User: The target is a bacterial DUF503 family protein.

Target sequence: MVFSLGRIALYLREKPPSLKEKRRVVKSLKDRIRARFNVSISEVDNQDLRHRATLGIALVCSDRKQAQTISDRIVEFIREAKKVEIIEHDFIIENY

Starting nanobody, numbered sequentially: EVQLVESGGGLVQAGGSLRLSCVASGITFSSRSTAWYRQPPGNERDWVATIWGGRIIYADSVKGRFTVSRDNAKNTLYLQMNSLEPEDTATYYCWDFRRKIWGQGTLVTVSS

Model: Every structure and every verdict on binding here comes from prediction, not measurement.

User: How does S33N/I57P do in the first round?

Model: It ranks far worse than the start, which remains the template. Originally, the binder's Ser33 in CDR1 grazes target Glu88 and His89, while its Ile57 in CDR2 rests against target Ile87. The variant has no reliable pose, so the loss cannot be assigned to either change.

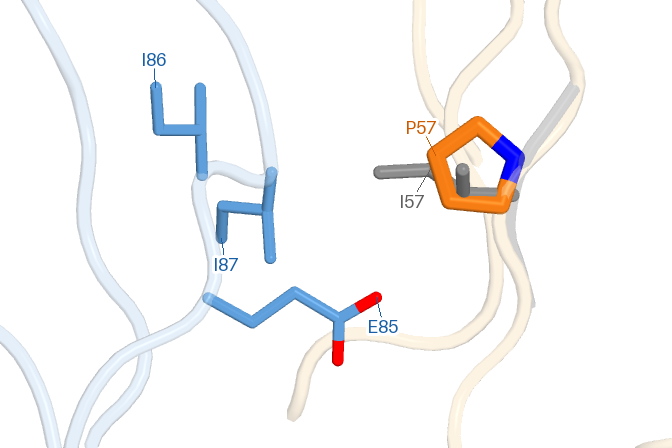
I57P laid onto the earlier pose near target Glu85, Ile86 and Ile87, with the old side chain gray, the new one orange and the target's residues blue. In every panel, a dashed line is a polar contact in that particular model; the text goes by what most predictions agree on, which may be fewer bonds.

User: What about A35V?

Model: That ranks worse and is dropped. The binder's Ala35 in CDR1 only just reaches target Glu88, and with valine the placement becomes uncertain. A branched side chain may crowd this spot.

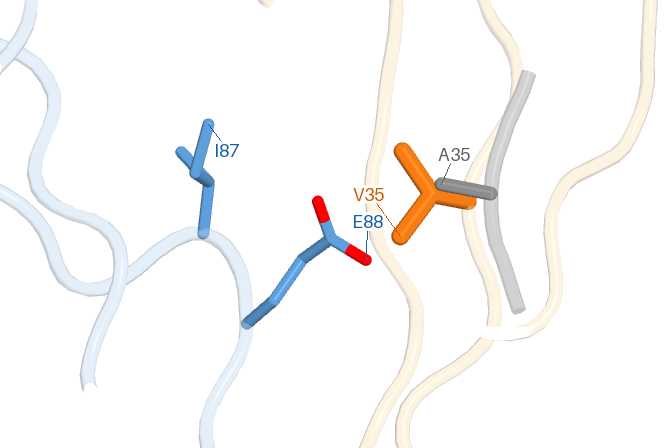
A35V beside target Ile87 and Glu88.

User: And R99N/K100Q, in CDR3?

Model: The pair ranks better and becomes the template. Binder Lys100 lies against target Arg7, bringing positive charges together. Glutamine keeps the contact without the charge, and binder Phe97 now also touches target Ile8. Neither residue at binder position 99 has a lasting contact. Relief of repulsion is a plausible cause, though the changes are not tested separately.

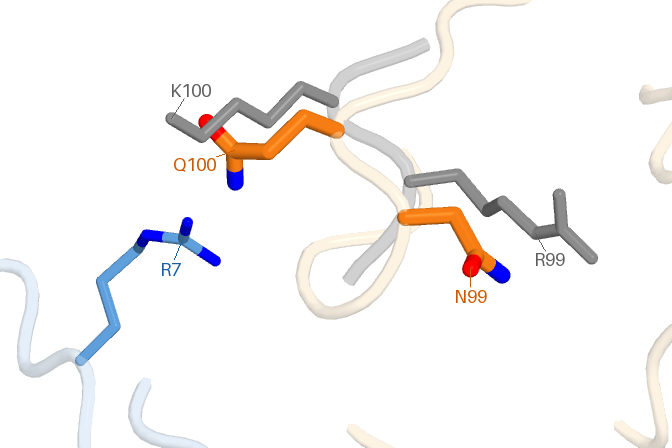
R99N/K100Q with target Arg7.

User: What does I57V do?

Model: It ranks worse, so isoleucine stays. Valine is a carbon shorter, loses the packing against target Ile87 and merely brushes target Glu85. The template's hydrogen bond from binder Ser33 to target Glu88 also disappears. Isoleucine's reach seems to help seat the binder.

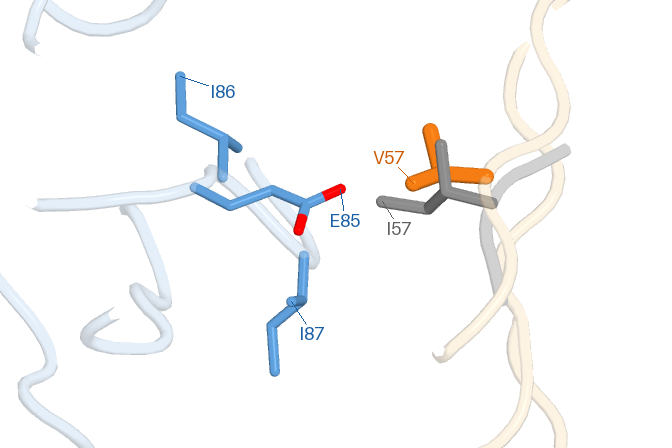
I57V near target Glu85, Ile86 and Ile87.

User: How does S33G fare?

Model: It ranks far worse and is discarded. Glycine removes the binder hydroxyl that hydrogen-bonds to target Glu88, and no dependable complex emerges. Both the missing bond and a more flexible backbone could contribute.

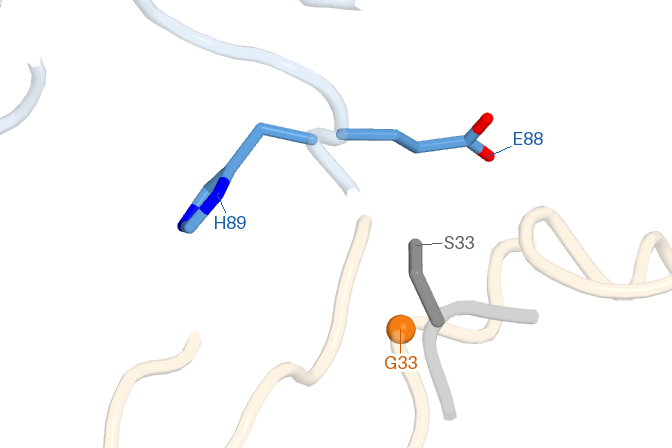
S33G beside target Glu88 and His89.

User: What happens with T50Y, in CDR2?

Model: The design ranks far worse, so threonine stays. Binder Thr50 hydrogen-bonds to the backbone of target Ile87 and fits against that residue and Glu88. The tyrosine variant cannot be placed reliably, perhaps because its ring is too large for a position so near the target strand.

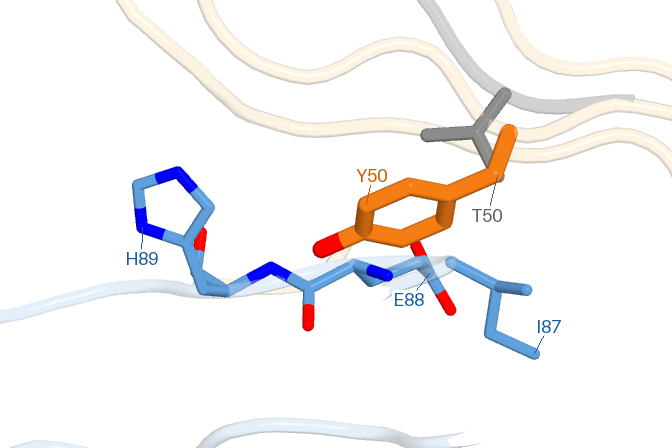
T50Y overlaid on the earlier pose, with target Ile87, Glu88 and His89.

User: And W95Y/F97R, both in CDR3?

Model: Together they rank far worse and are not kept. Binder Trp95 donates a hydrogen bond to target Glu88, and binder Phe97 spans two target strands, covering Arg7 to Ala9 and Glu88 to Asp90. The variant's pose is uncertain. An arginine there might be repelled by target Arg7, but losing the tryptophan could matter as much.

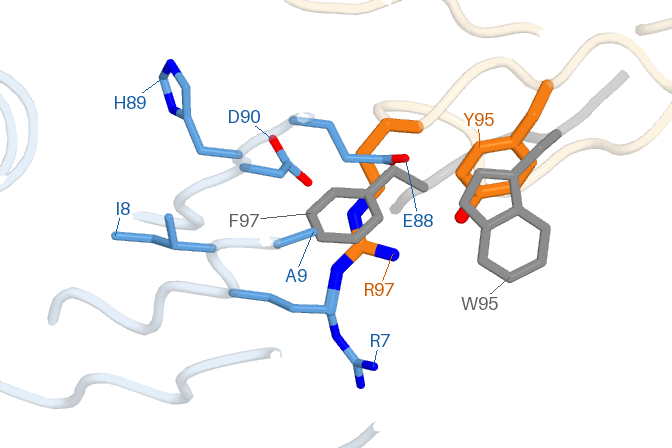
W95Y/F97R with target Arg7 to Ala9 and Glu88 to Asp90.

User: What comes of W52Q?

Model: This one ranks better and joins the template. The binder's Trp52 in CDR2 leans on target Arg79 and His89. Glutamine gives up the arginine contact but stays against the histidine and hydrogen-bonds to its backbone. An amide can pair with exposed backbone groups on a strand, which probably suits this site more than aromatic bulk does.

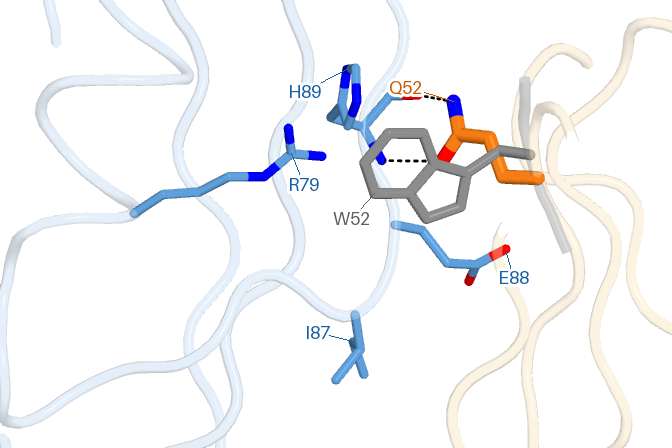
W52Q with target Arg79, Ile87, Glu88 and His89.

User: What about F29I?

Model: It ranks about the same, and the template keeps phenylalanine. Neither side chain at this CDR1 position touches the target consistently, which fits the lack of effect.

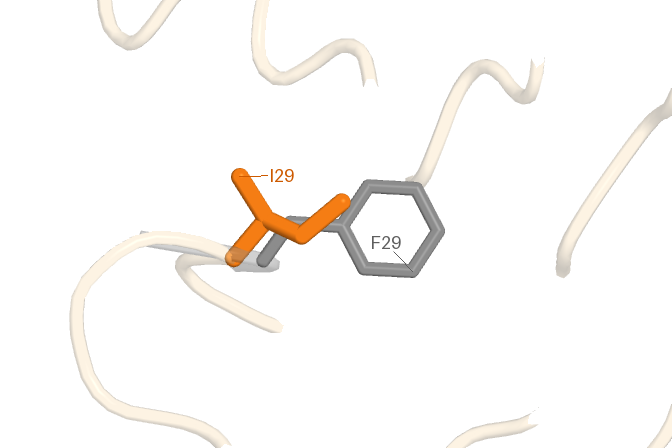
F29I, with no target residue near enough to draw.

User: How does A35F/W95F turn out?

Model: It ranks far worse and is set aside. Binder Phe35 reaches target Ile87 and Glu88, but binder Phe95 lacks tryptophan's NH and loses the bond to that glutamate. The binder's Tyr37 also loses its hydrogen bond to target Glu88, Thr50 its packing there, and Gln52 its bond to the target's His89 backbone. A new salt bridge from binder Arg55 to target Glu85 apparently cannot make up for the disrupted network.

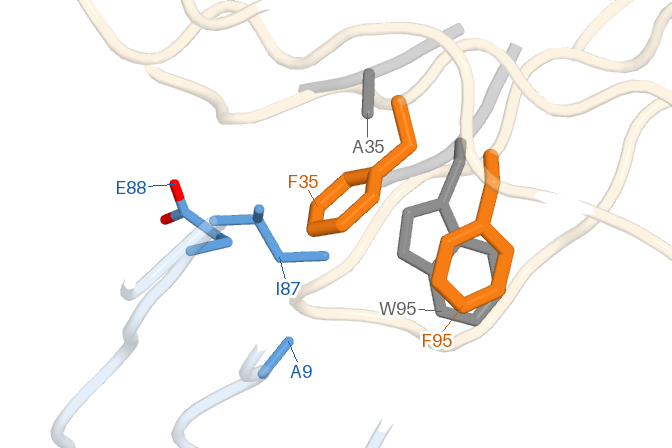
A35F/W95F near target Ala9, Ile87 and Glu88.

User: And S33L?

Model: Leucine ranks far worse, so serine stays. Its side chain cannot hydrogen-bond to target Glu88, and the prediction settles on no clear pose. With both glycine and leucine faring poorly, serine's hydroxyl looks important.

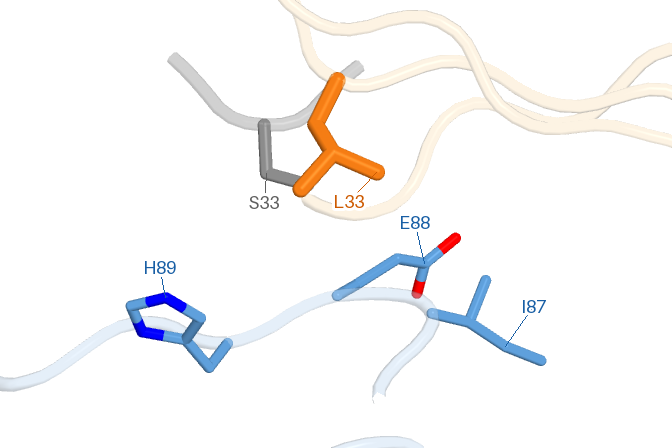
S33L beside target Ile87, Glu88 and His89.

User: What does R55H/R98Q give?

Model: A design that ranks far worse, leaving the template unchanged. In the binder's CDR2, His55 avoids the like-charge approach to target Arg79 but has no stable contact. In its CDR3, Gln98 still touches target Asp90 but cannot form arginine's salt bridge. Binder Phe97 gains a backbone hydrogen bond to target Arg7. The lost bridge is the likeliest cost, although this round does not isolate it.

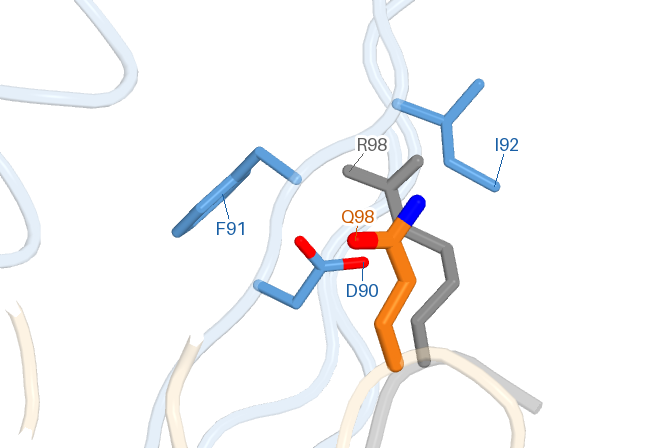
R98Q with target Asp90, Phe91 and Ile92.

User: How about I57D?

Model: It ranks worse and is dropped. Aspartate gives up the hydrophobic contact with target Ile87 and puts a negative charge near target Glu85. As with valine, lost packing probably hurts, here with possible repulsion added.

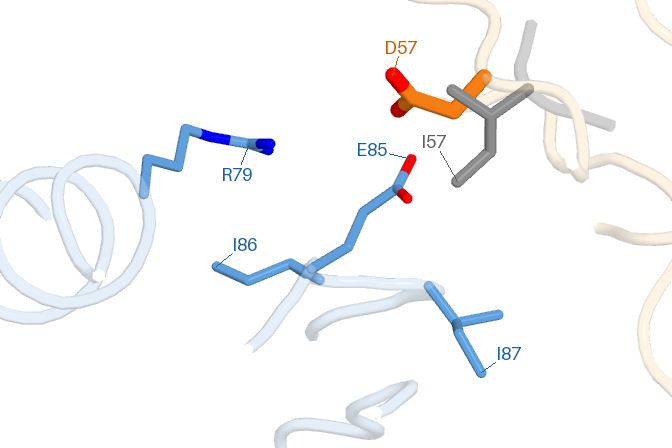
I57D near target Arg79, Glu85, Ile86 and Ile87.

User: What happens with W95Y/F97N?

Model: The pair ranks far worse, and neither change is kept. Binder Tyr95 touches target Glu88 without tryptophan's hydrogen bond. Binder Asn97 contacts the same glutamate and makes a backbone hydrogen bond to target Arg7, but most of phenylalanine's coverage is gone. These losses seem to outweigh a new salt bridge between binder Arg55 and target Glu85.

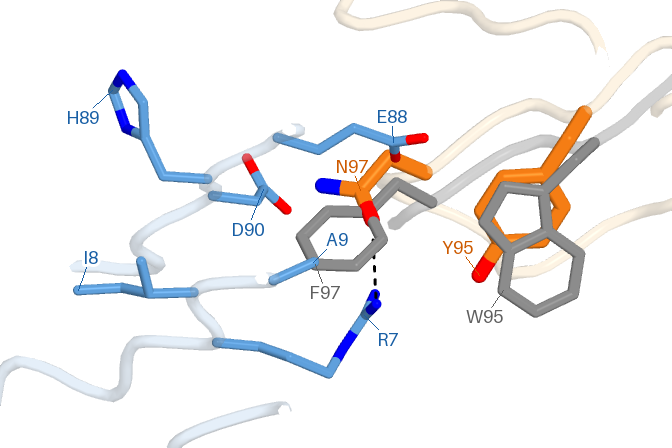
W95Y/F97N with target Arg7 to Ala9 and Glu88 to Asp90.

User: And F97W/R98M?

Model: That also ranks far worse, so the template holds. Methionine cannot replace binder Arg98's salt bridge to target Asp90, and tryptophan may overfill the space where binder Phe97 meets the strands. Without a trustworthy pose, both explanations are tentative.

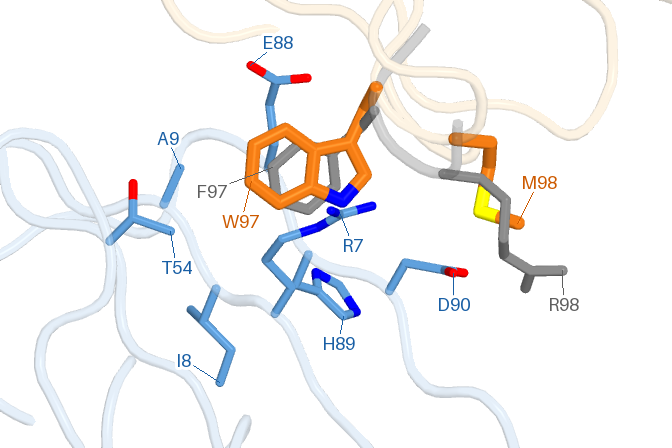
F97W/R98M with target residues including Arg7, Thr54, Glu88 and Asp90.

User: Where does S33Y/F97L land?

Model: It ranks far worse and is not carried forward. The binder trades the serine that bonds to target Glu88 for a bulky ring, and its strand-spanning phenylalanine for a smaller hydrophobic residue. No reliable arrangement is predicted, so the contacts cannot show which matters.

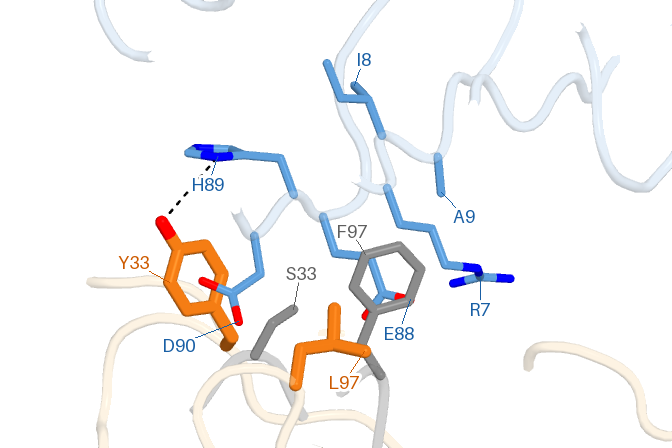
S33Y/F97L with target Arg7 to Ala9 and Glu88 to Asp90.

User: What about T50R/F97I?

Model: This ranks far worse and is discarded. A long arginine seems unlikely to reproduce binder Thr50's close bond to the target's Ile87 backbone, and isoleucine, branched near its own backbone, may cover the strands differently from phenylalanine. The pose is too uncertain to check either idea.

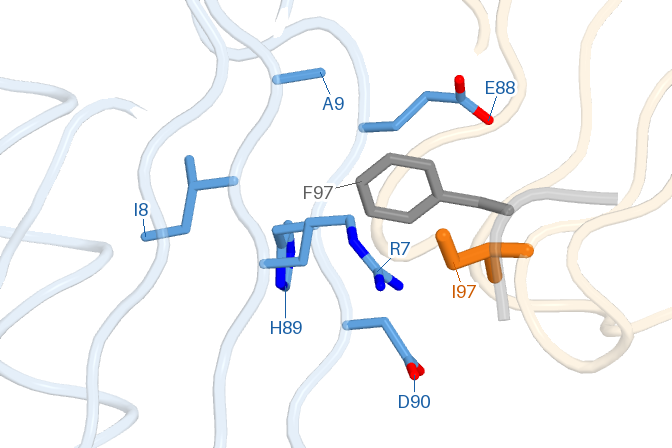
F97I overlaid on the earlier pose, with target Arg7 to Ala9 and Glu88 to Asp90.

User: How does I56T/F97L do?

Model: It ranks better and becomes the template. Binder Leu97 keeps contact with target Arg7, Glu88, His89 and Asp90 while letting go of Ile8 and Ala9. Binder position 56, in CDR2, has no persistent contact before or after. Elsewhere, binder Ala35 settles against target Glu88, and the framework gains hydrogen bonds: a backbone bond from binder Arg45 to target Arg52, and another from binder Asp46 to target Tyr11. The nanobody may sit more snugly, but neither change can take the credit alone.

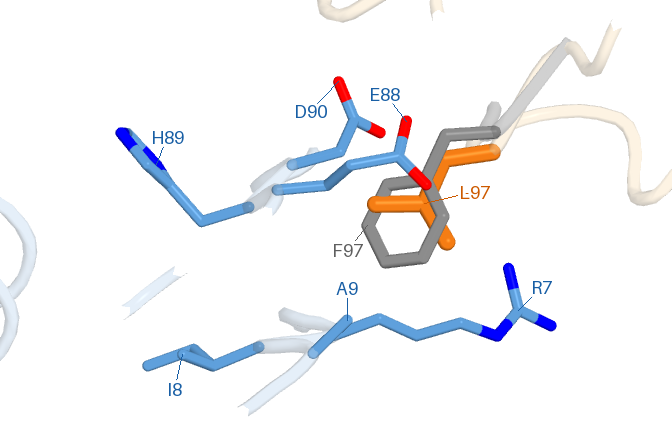
F97L with target Arg7 to Ala9 and Glu88 to Asp90.

User: And S33Y/L97F?

Model: The result ranks far worse, so the template stands. Binder Tyr33 hydrogen-bonds to target Arg79 and His89 and lies along target Ile87 to His89, but serine's bond to target Glu88 is lost. Binder Tyr58 and Asp60 engage target Arg13, while the contacts just gained by binder Ala35, Arg45 and Asp46 vanish. This suggests a shifted, less favorable fit. Designs with binder Tyr33 fare poorly with either leucine or phenylalanine at 97, which casts suspicion on the tyrosine without isolating it.

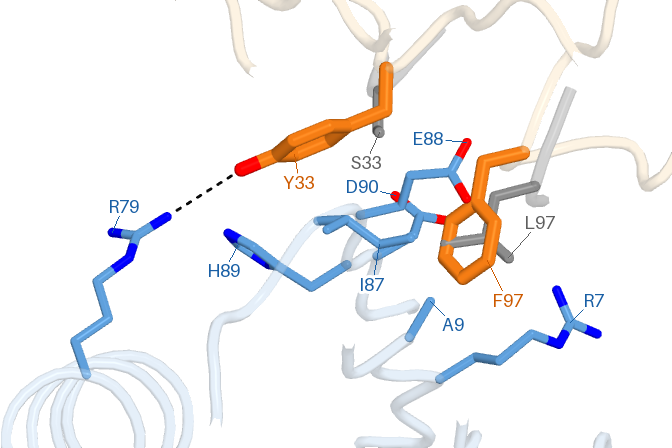
S33Y/L97F with target Arg7, Ala9, Arg79 and Ile87 to Asp90.

User: Which design is best overall?

Model: The one carrying W52Q/I56T/F97L/R99N/K100Q, which ranks far better than the start and has a confidently predicted interface.

Its sequence: EVQLVESGGGLVQAGGSLRLSCVASGITFSSRSTAWYRQPPGNERDWVATIQGGRTIYADSVKGRFTVSRDNAKNTLYLQMNSLEPEDTATYYCWDLRNQIWGQGTLVTVSS

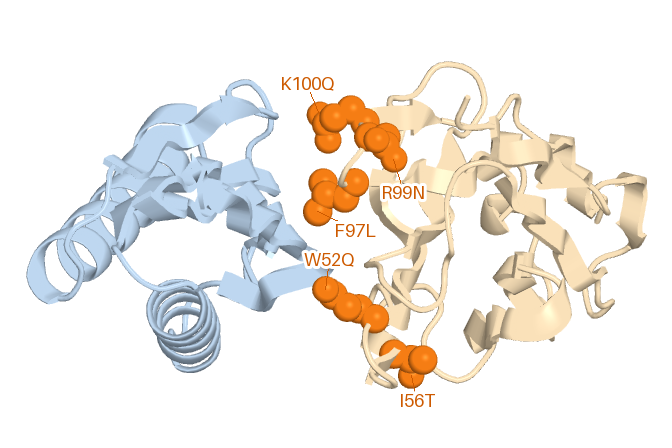
The final complex, with the target pale blue, the binder pale orange and side chains that differ from the start as orange spheres.

User: What does this target want from a binder?

Model: The predictions favor a close fit along the target strand from Ile87 to Ile92, centered on Glu88. That glutamate takes hydrogen bonds from the binder's Ser33, Tyr37 and Trp95, with a small Ala35 alongside. The strand's backbone suits the binder's polar Thr50 and Gln52, while target Ile87 takes hydrophobic cover from binder Trp47 and Ile57.

In the binder's CDR3, they favor a hydrophobic residue at 97, which is leucine alongside Thr56 in the best design, a positive Arg98 facing target Asp90, and a neutral Gln100 beside target Arg7. These preferences all come from paired changes. The binder's framework adds polar contacts through Arg45 and Asp46, around target Tyr11, His51 and Arg52.

The predictions disfavor extra bulk at binder positions 33, 35 and 50, a shorter or acidic residue at 57, and changes that sacrifice hydrogen bonds to target Glu88 or the salt bridge to target Asp90, even when new contacts appear elsewhere.